Engineer: The target is a WYL domain-containing protein from Spirosoma, and the binder is an antibody Fv whose heavy and light chains are marked H: and L:, each numbered sequentially.
Target sequence: MMENSTLQKSLFFTIESAILDQRVIQINVQGAWRTLEPYQLGLSRQGSRKLTLYGYCRDRACVSRTNSRWQFFEIDQISRIELTTYSFLPHVSYSEQADLLHPVFFWVPTSVKACK
Starting design, which is the first running best: VH: EVQLVQSGGGLVKPGGSLRLSCAASGIVENVRDASWVRQAPGKGLEWVSVIGKSGSTNYADSVKGRFTISRDNSKNTLYLQMNSLRAEDTAVYYCARKYFDEDDDIDKFYWGQGTLVTVSS VL: DIQMTQSPSSLSASVGDRVTITCRASQSIGVFRNWYQQKPGKAPKLLIYAMLIVLSGVPSRFSGSGSETEFTLTISSLHPDDFATYYCQQRDGSGRMTFGQGTKVEIK

Structure prediction before any mutation:
């Protein structure tokens, strides 16, 4: 269950805005900054049911740890967020990860499916 | 602080038309979406229509083809054009809008005061 | 077609009681799961956004929780100001919205 602190609410709404506007964000996790294209915000299916951000990590360091740029970040592990002026278009590989968050509260809109 | 001021309601005969307006007063930034919700006397809430930031629209089946939602961003005003009105469209109509407040980094949610539409011969 | 079933339709409770209102969807495709409070003659007031977020100015006694098809509003200790009608709402992936039929909370 989310704590509803001022930081947690700011993270939630900033991520919502970034997903819906398809804007690149920077987040700080465990003292390290990551540059992300945010795709989904929702609850993890497994275990604790934590509020989780799913996104495409632009940093080269992402590949070295997981061999994938697709990353999950629990919101309670994010200490800072910055909304950038850069935009992105959805990657062709995006839909391959769609079943890992449920419910999904926000997801990137596609031009064909015009879903908020 | 933003306030939503509604106008355009009233009494109309079946088959008639009416245009509802919902003007935002105050400074608004980063508009997300806006919607119309109605409530027949003594009944629950019923969603009518939504318009998203991109201008995409959606409608309840009961009003599709008869009602048109639109928005004028230069006037910060939301509209609902209602055509071919029926007795069952009688309700209080509320507008609701969502804005992302860049100063506070939060969404803010506003409702209009409601406008009564009565469809009666 | 997503059906929203809200339970109970009404309840009688005393100040200080714990109140739980449940909303069930026929399918697990909704993305926005909100709770609203409405008093007679007034516009609805959004209390809980996206199942979990308690809005600013909403007393901490209100909370939201849920799963894929069921979500709940809990009032931990009922206040006189809380006697009202409560509505759940879901917004599906196509942007369509559905309200529950409402729960009237009355003084016992």

Analyst: The structures and the outcomes discussed here are computed predictions, not laboratory measurements.

Engineer: Design 1 has one substitution, H: D to S at position 107, in CDR-H3. D107 packs against F13 of the target and lies close to the target's E16. What does losing the charge do?

Analyst: It scores above the starting design and becomes the running best. S107 still packs on target F13, but the negative charge beside target E16 is gone. The likely reason is relief of repulsion between two acids, since the neutral S keeps the neighboring contact.

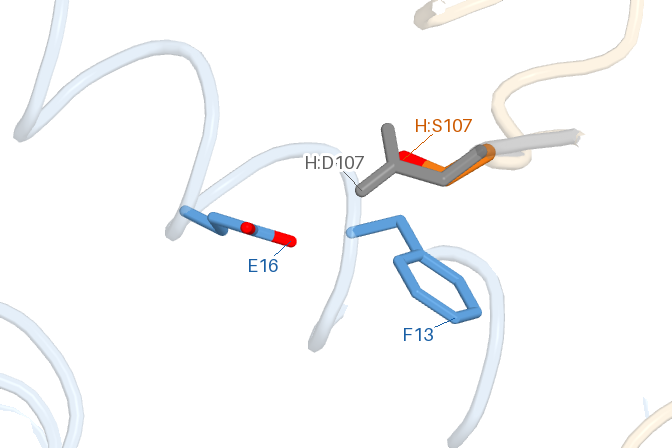
H: D to S at position 107, shown with target residues F13 and E16. Each close-up shows one of several predicted models, with close polar atoms joined by dashes; the text goes by what most predictions agree on, which may be fewer bonds.

Engineer: Design 2 combines three substitutions: H: F to L at position 100, H: S to E at position 107, and L: G to I at position 30. F100 sits in CDR-H3 against target F13, T14 and S17. G30, in CDR-L1, only grazes V104, F105 and W107 of the target. How does the set fare?

Analyst: It underperforms the running best in silico by a large margin, so design 1 stays. The model no longer places this binder on the target with any confidence, which leaves no new contacts to read. E107 returns an acid to the neighborhood of target E16, and L100 gives up an aromatic ring; either could contribute. The three changes arrive together, so none can be blamed alone.

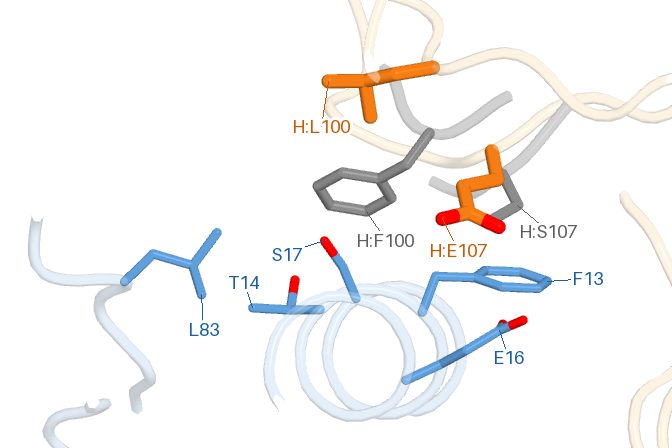
H: F to L at position 100 and S to E at position 107, shown with target residues F13, T14, E16, S17 and L83.

Engineer: Design 3 is L: V to S at position 31, in CDR-L1. V31 lies lightly against target P103, V104, F105 and W107. Does a small polar side chain suit that spot?

Analyst: It scores level with the running best, which is kept. S31 still touches V104, F105 and W107 lightly, though no longer P103. Elsewhere, H:V50 loses its packing on target C115 and L:A50 its packing on F105. With such slight contact at position 31 itself, the exchange probably has little to act on.

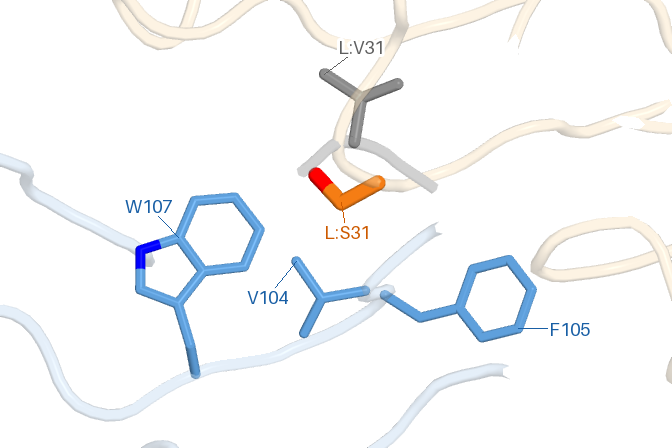
L: V to S at position 31, shown with target residues V104, F105 and W107.

Engineer: Design 4 carries H: D to G at position 105, L: F to L at position 32, and L: G to R at position 93. D105 is in CDR-H3 near target K9, S10, F13 and T14. F32, in CDR-L1, packs on F105 and F106. G93, in CDR-L3, shares a backbone-to-backbone hydrogen bond with C115. What comes of this trio?

Analyst: It is predicted to strengthen binding and becomes the running best. R93 forms a salt bridge with target E96 and packs on W107, in place of the bond to C115. L32 keeps F106 but drops F105, and G105 remains only lightly in contact. The new pairing of opposite charges is a plausible contributor, but the trio doesn't show which substitution matters.

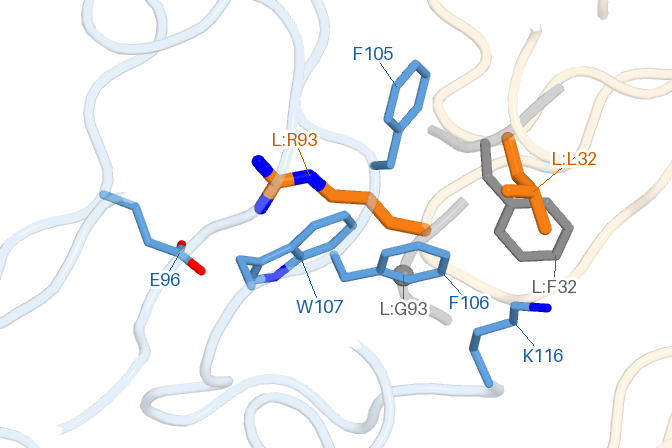
L: G to R at position 93 and F to L at position 32, shown with target residues E96, F105, F106, W107 and K116.

Engineer: Design 5 is L: L to F at position 52, in CDR-L2, where L52 packs on target L51. Does a larger, aromatic side chain gain anything?

Analyst: The prediction is about unchanged, and the running best stays. F52 packs on M1, M2 and F105 of the target instead of L51, and its backbone hydrogen-bonds to N4. One greasy side chain replaces another on a greasy surface, which may be why the new contacts bring no net gain.

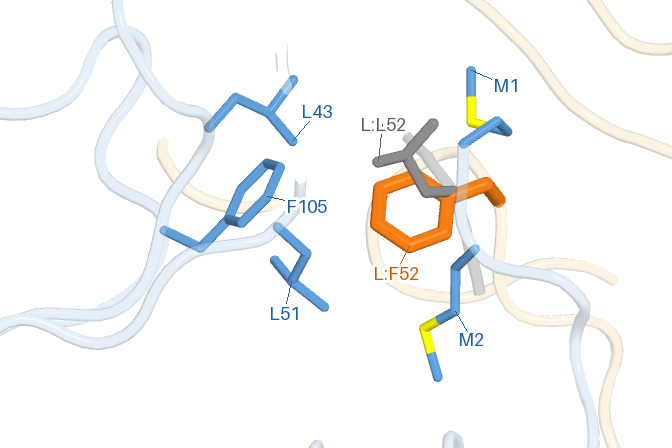
L: L to F at position 52, shown with target residues M1, M2, L43, L51 and F105.

Engineer: Design 6 is L: V to L at position 54, also in CDR-L2. V54 packs on target N4, and its backbone hydrogen-bonds to K9. Is there room for the longer side chain?

Analyst: There seems to be, but it is expected to bind about as well as the running best, which is not replaced. L54 still packs on N4 and keeps the backbone bond to K9, adding one to N4. Because the backbone makes those bonds, a modest change in side-chain size may matter little.

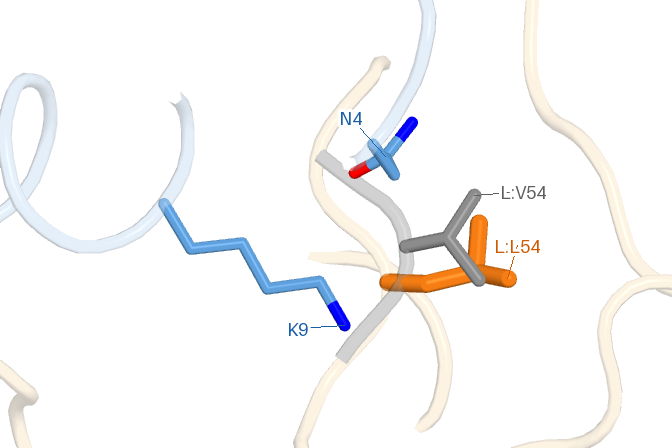
L: V to L at position 54, shown with target residues N4 and K9.

Engineer: Design 7 joins H: F to L at position 100, H: S to N at position 107, and L: Y to N at position 49. Y49 is a framework residue that packs on target F12, F13, E16 and F106 and hydrogen-bonds to E16. Can the interface absorb all three?

Analyst: It is predicted to weaken binding greatly, and the running best remains. Again the model finds no dependable placement, so the replacements' contacts are unknown. Two aromatic side chains disappear from around target F13, a plausible loss of greasy packing. The result belongs to the set, not to Y49 alone.

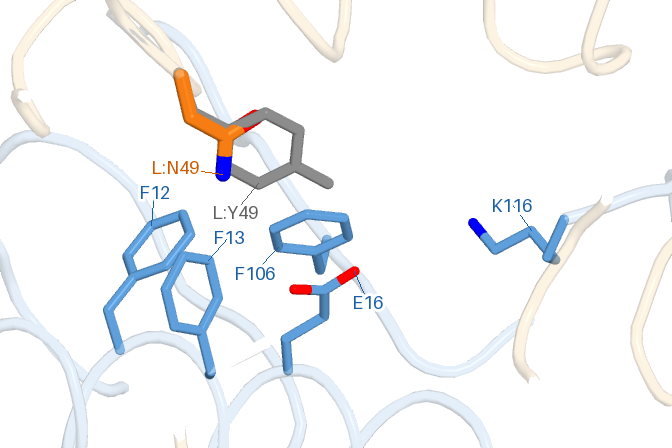
L: Y to N at position 49, shown with target residues F12, F13, E16, F106 and K116.

Engineer: Design 8 has H: G to W at position 105, L: I to L at position 53, and L: L to D at position 55. I53 packs on target F12 and F13, while L55, its neighbor in CDR-L2, just reaches K9 and F13. Does the big ring at 105 find a partner?

Analyst: It does, yet the design scores below the running best and is not carried forward. W105 packs on target I81 and E82, and its backbone hydrogen-bonds to S10. L53 keeps F12 and F13 and adds K9; D55 has only slight contact with K9. Meanwhile H:E102 loses its packing on L83. The contacts don't settle which substitution costs most.

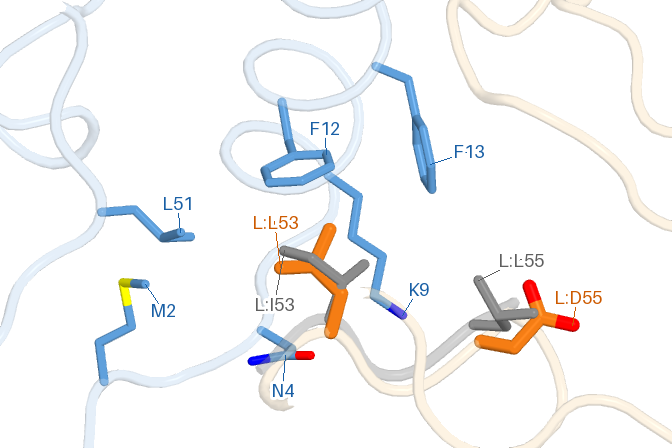
L: I to L at position 53 and L to D at position 55, shown with target residues M2, N4, K9, F12, F13 and L51.

Engineer: Design 9 is H: D to V at position 33, in CDR-H1. D33 makes a salt bridge with target K116. What happens without it?

Analyst: Nothing much: it scores level with the running best, which stays. V33 has no lasting contact with the target, as an uncharged side chain cannot replace the salt bridge. That pairing with K116 therefore appears to add little to the prediction.

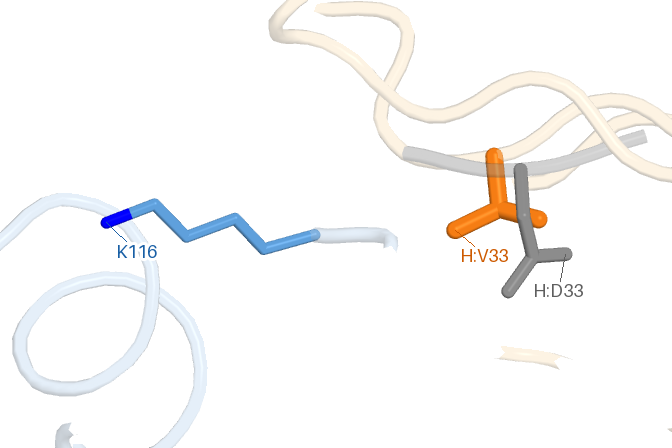
H: D to V at position 33, shown with target residue K116.

Engineer: Design 10 is L: V to S at position 31 again, now with G105, L32 and R93 in place. V31 packs on target W107 here. Does the changed background matter?

Analyst: It seems to, because this time the substitution outperforms the running best in silico and takes its place. S31 still packs on W107. Nearby, L:R33 gains packing on P103, L:L52 on F105 and L:I53 on K9, while L:R93 loses its packing on W107. Those gains may help, but the contacts don't fully explain why the same exchange was neutral before.

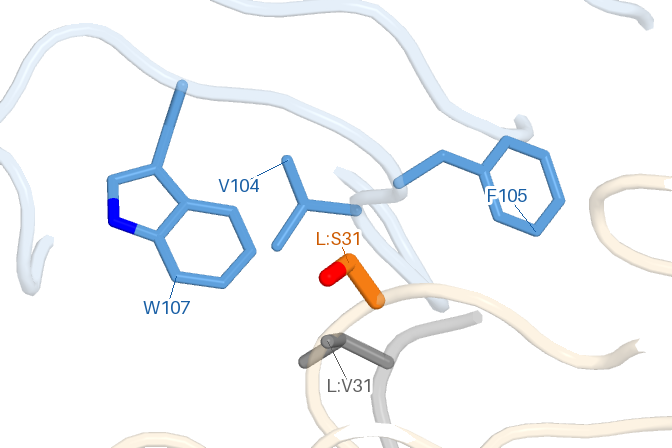
L: V to S at position 31, shown with target residues V104, F105 and W107.

Engineer: Design 11 pairs H: S to T at position 107 with L: S to V at position 31 and L: L to R at position 52. L52 now packs on target L43 and F105. Does a positive charge there pay off?

Analyst: Not in this company: the design is expected to be a weaker binder than the running best, which is retained. R52 gains a salt bridge with target E3 and a hydrogen bond to the backbone of R49, and still packs on L43, but it loses F105. T107 keeps F13, whereas V31 makes only slight contact and no longer packs on W107. Lost greasy packing may outweigh the added polar contacts, though the three effects can't be separated.

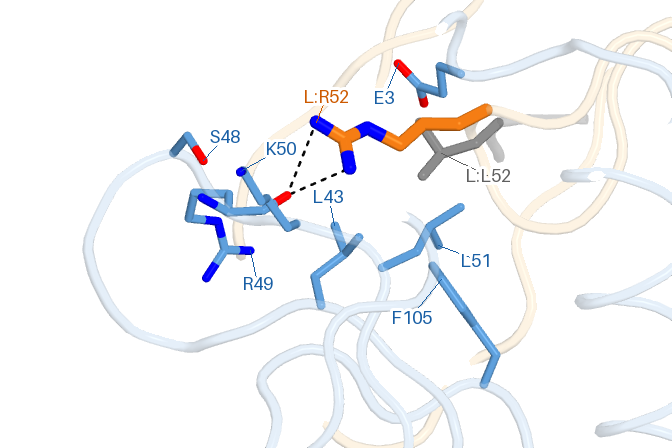
L: L to R at position 52, shown with target residues E3, L43, S48, R49, K50, L51 and F105.

Engineer: Design 12 is H: D to R at position 104, in CDR-H3, a full reversal of charge. The backbone of D104 hydrogen-bonds to target S10. Does the swap disturb that?

Analyst: The bond is lost, but the prediction is about the same and the running best stays. R104 only grazes S10. The original side chain had no listed contact of its own, so its charge probably counts for little here.

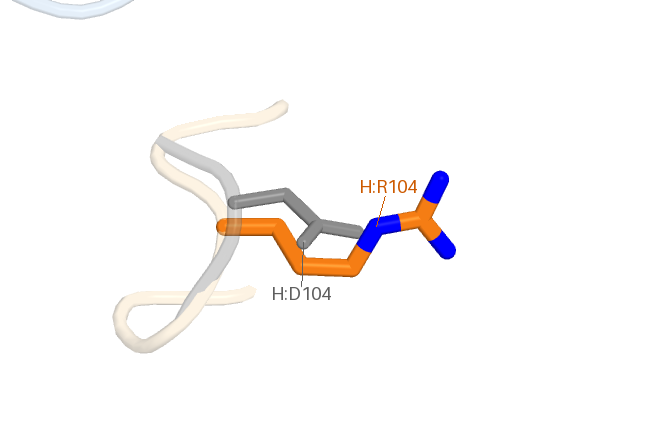
H: D to R at position 104, with no target residue close enough to be drawn.

Engineer: Design 13 is H: S to N at position 56, in CDR-H2, where S56 has no lasting contact with the target. Can a slightly larger polar side chain reach it?

Analyst: No, and the design scores level with the running best, which is unchanged. N56 makes no steady contact either, which fits the flat result.

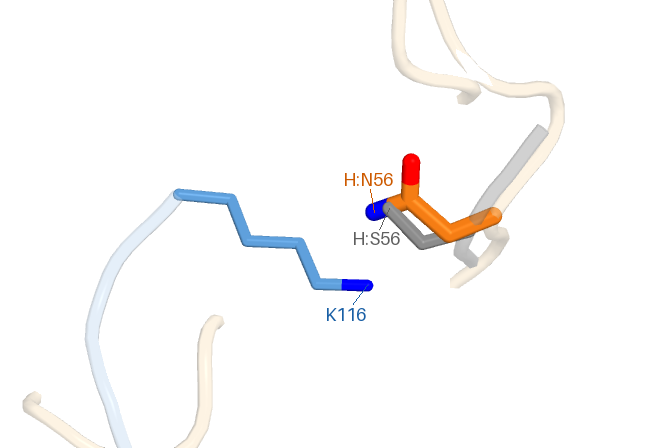
H: S to N at position 56, shown with target residue K116.

Engineer: Design 14 brings H: K to R at position 98, H: F to N at position 100, and L: L to A at position 55. K98, in CDR-H3, forms a salt bridge with target E16, and F100 packs on F13, T14 and S17. What follows when that ring goes?

Analyst: The combination is predicted to bind about as well as the running best, which is kept. R98 preserves the salt bridge with E16, as its positive charge allows. N100 swaps its packing for a hydrogen bond to S17, and A55 still lies lightly by K9. H:E102 loses its salt bridge with R23, while H:I106 gains packing on K9 and S10. Gains may be offsetting losses.

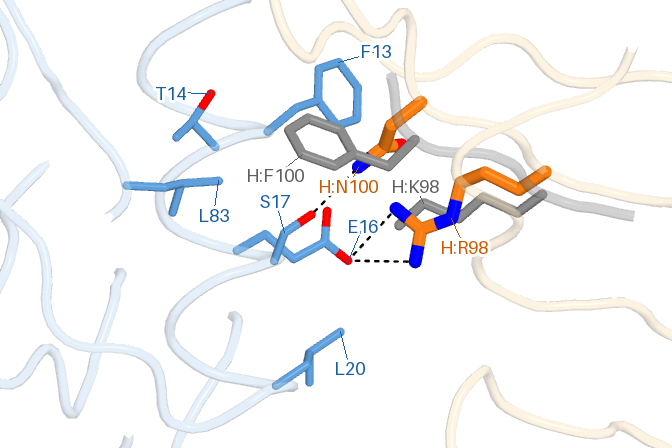
H: F to N at position 100 and K to R at position 98, shown with target residues F13, T14, E16, S17, L20 and L83.

Engineer: Design 15 is H: N to K at position 30, in CDR-H1, where N30 has no steady contact. Does an added positive charge find an acid?

Analyst: It finds none, and the prediction barely moves, so the running best stands. K30 also lacks a steady contact, which probably explains the neutral result.

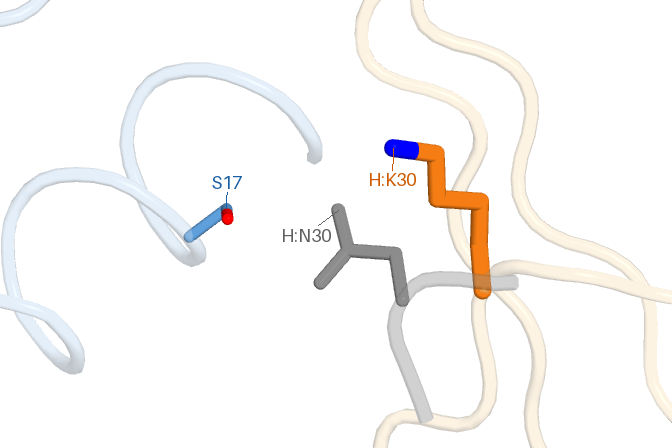
H: N to K at position 30, shown with target residue S17.

Engineer: Which design is the overall best?

Analyst: Design 10. It is predicted to be a far stronger binder than the starting design, and it carries S107 and G105 in H:, with S31, L32 and R93 in L:.
Final design: VH: EVQLVQSGGGLVKPGGSLRLSCAASGIVENVRDASWVRQAPGKGLEWVSVIGKSGSTNYADSVKGRFTISRDNSKNTLYLQMNSLRAEDTAVYYCARKYFDEDDGISKFYWGQGTLVTVSS VL: DIQMTQSPSSLSASVGDRVTITCRASQSIGSLRNWYQQKPGKAPKLLIYAMLIVLSGVPSRFSGSGSETEFTLTISSLHPDDFATYYCQQRDRSGRMTFGQGTKVEIK

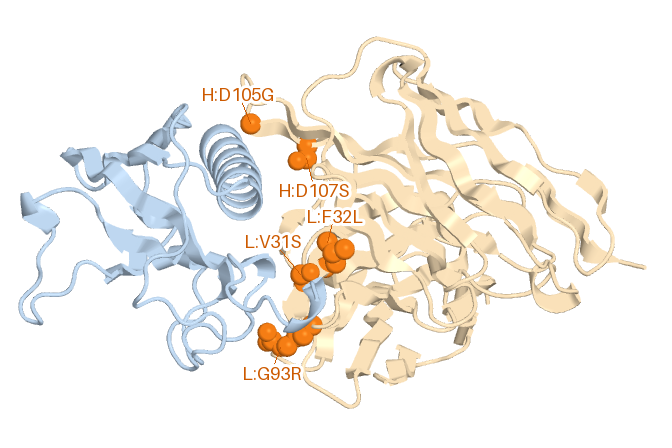
The whole final complex, with the target pale blue, the binder pale orange, and the side chains that differ from the start as orange spheres.

Engineer: What does this target want from a binder?

Analyst: The predictions favor positive charge facing the target's acids: H:K98 pairs with E16, where R also serves, and H:R32 and H:K53 pair with D21, though neither was varied. At H:107, beside F13 and E16, they favor small, neutral S over D; E, N and T appear only in losing combinations.

Around F12, F13 and F106, aromatic L:Y49 looks valuable, but its loss was tested only alongside other changes. H:F100 packs well on F13, yet N is tolerated there in one combination, while L appears in two poor ones. In CDR-L2, greasy side chains suit positions 52 to 54: F at 52 and L at 54 are neutral, while R at 52 and L at 53 occur only in weaker sets.

S at L:31 is neutral in one background and better in another. G at H:105, L at L:32 and R at L:93 improve the prediction together, with their shares unknown. Substitutions at H:30, H:33, H:56 and H:104 leave it flat. The main things to avoid are an acid at H:107 and, more tentatively, giving up several core contacts at once.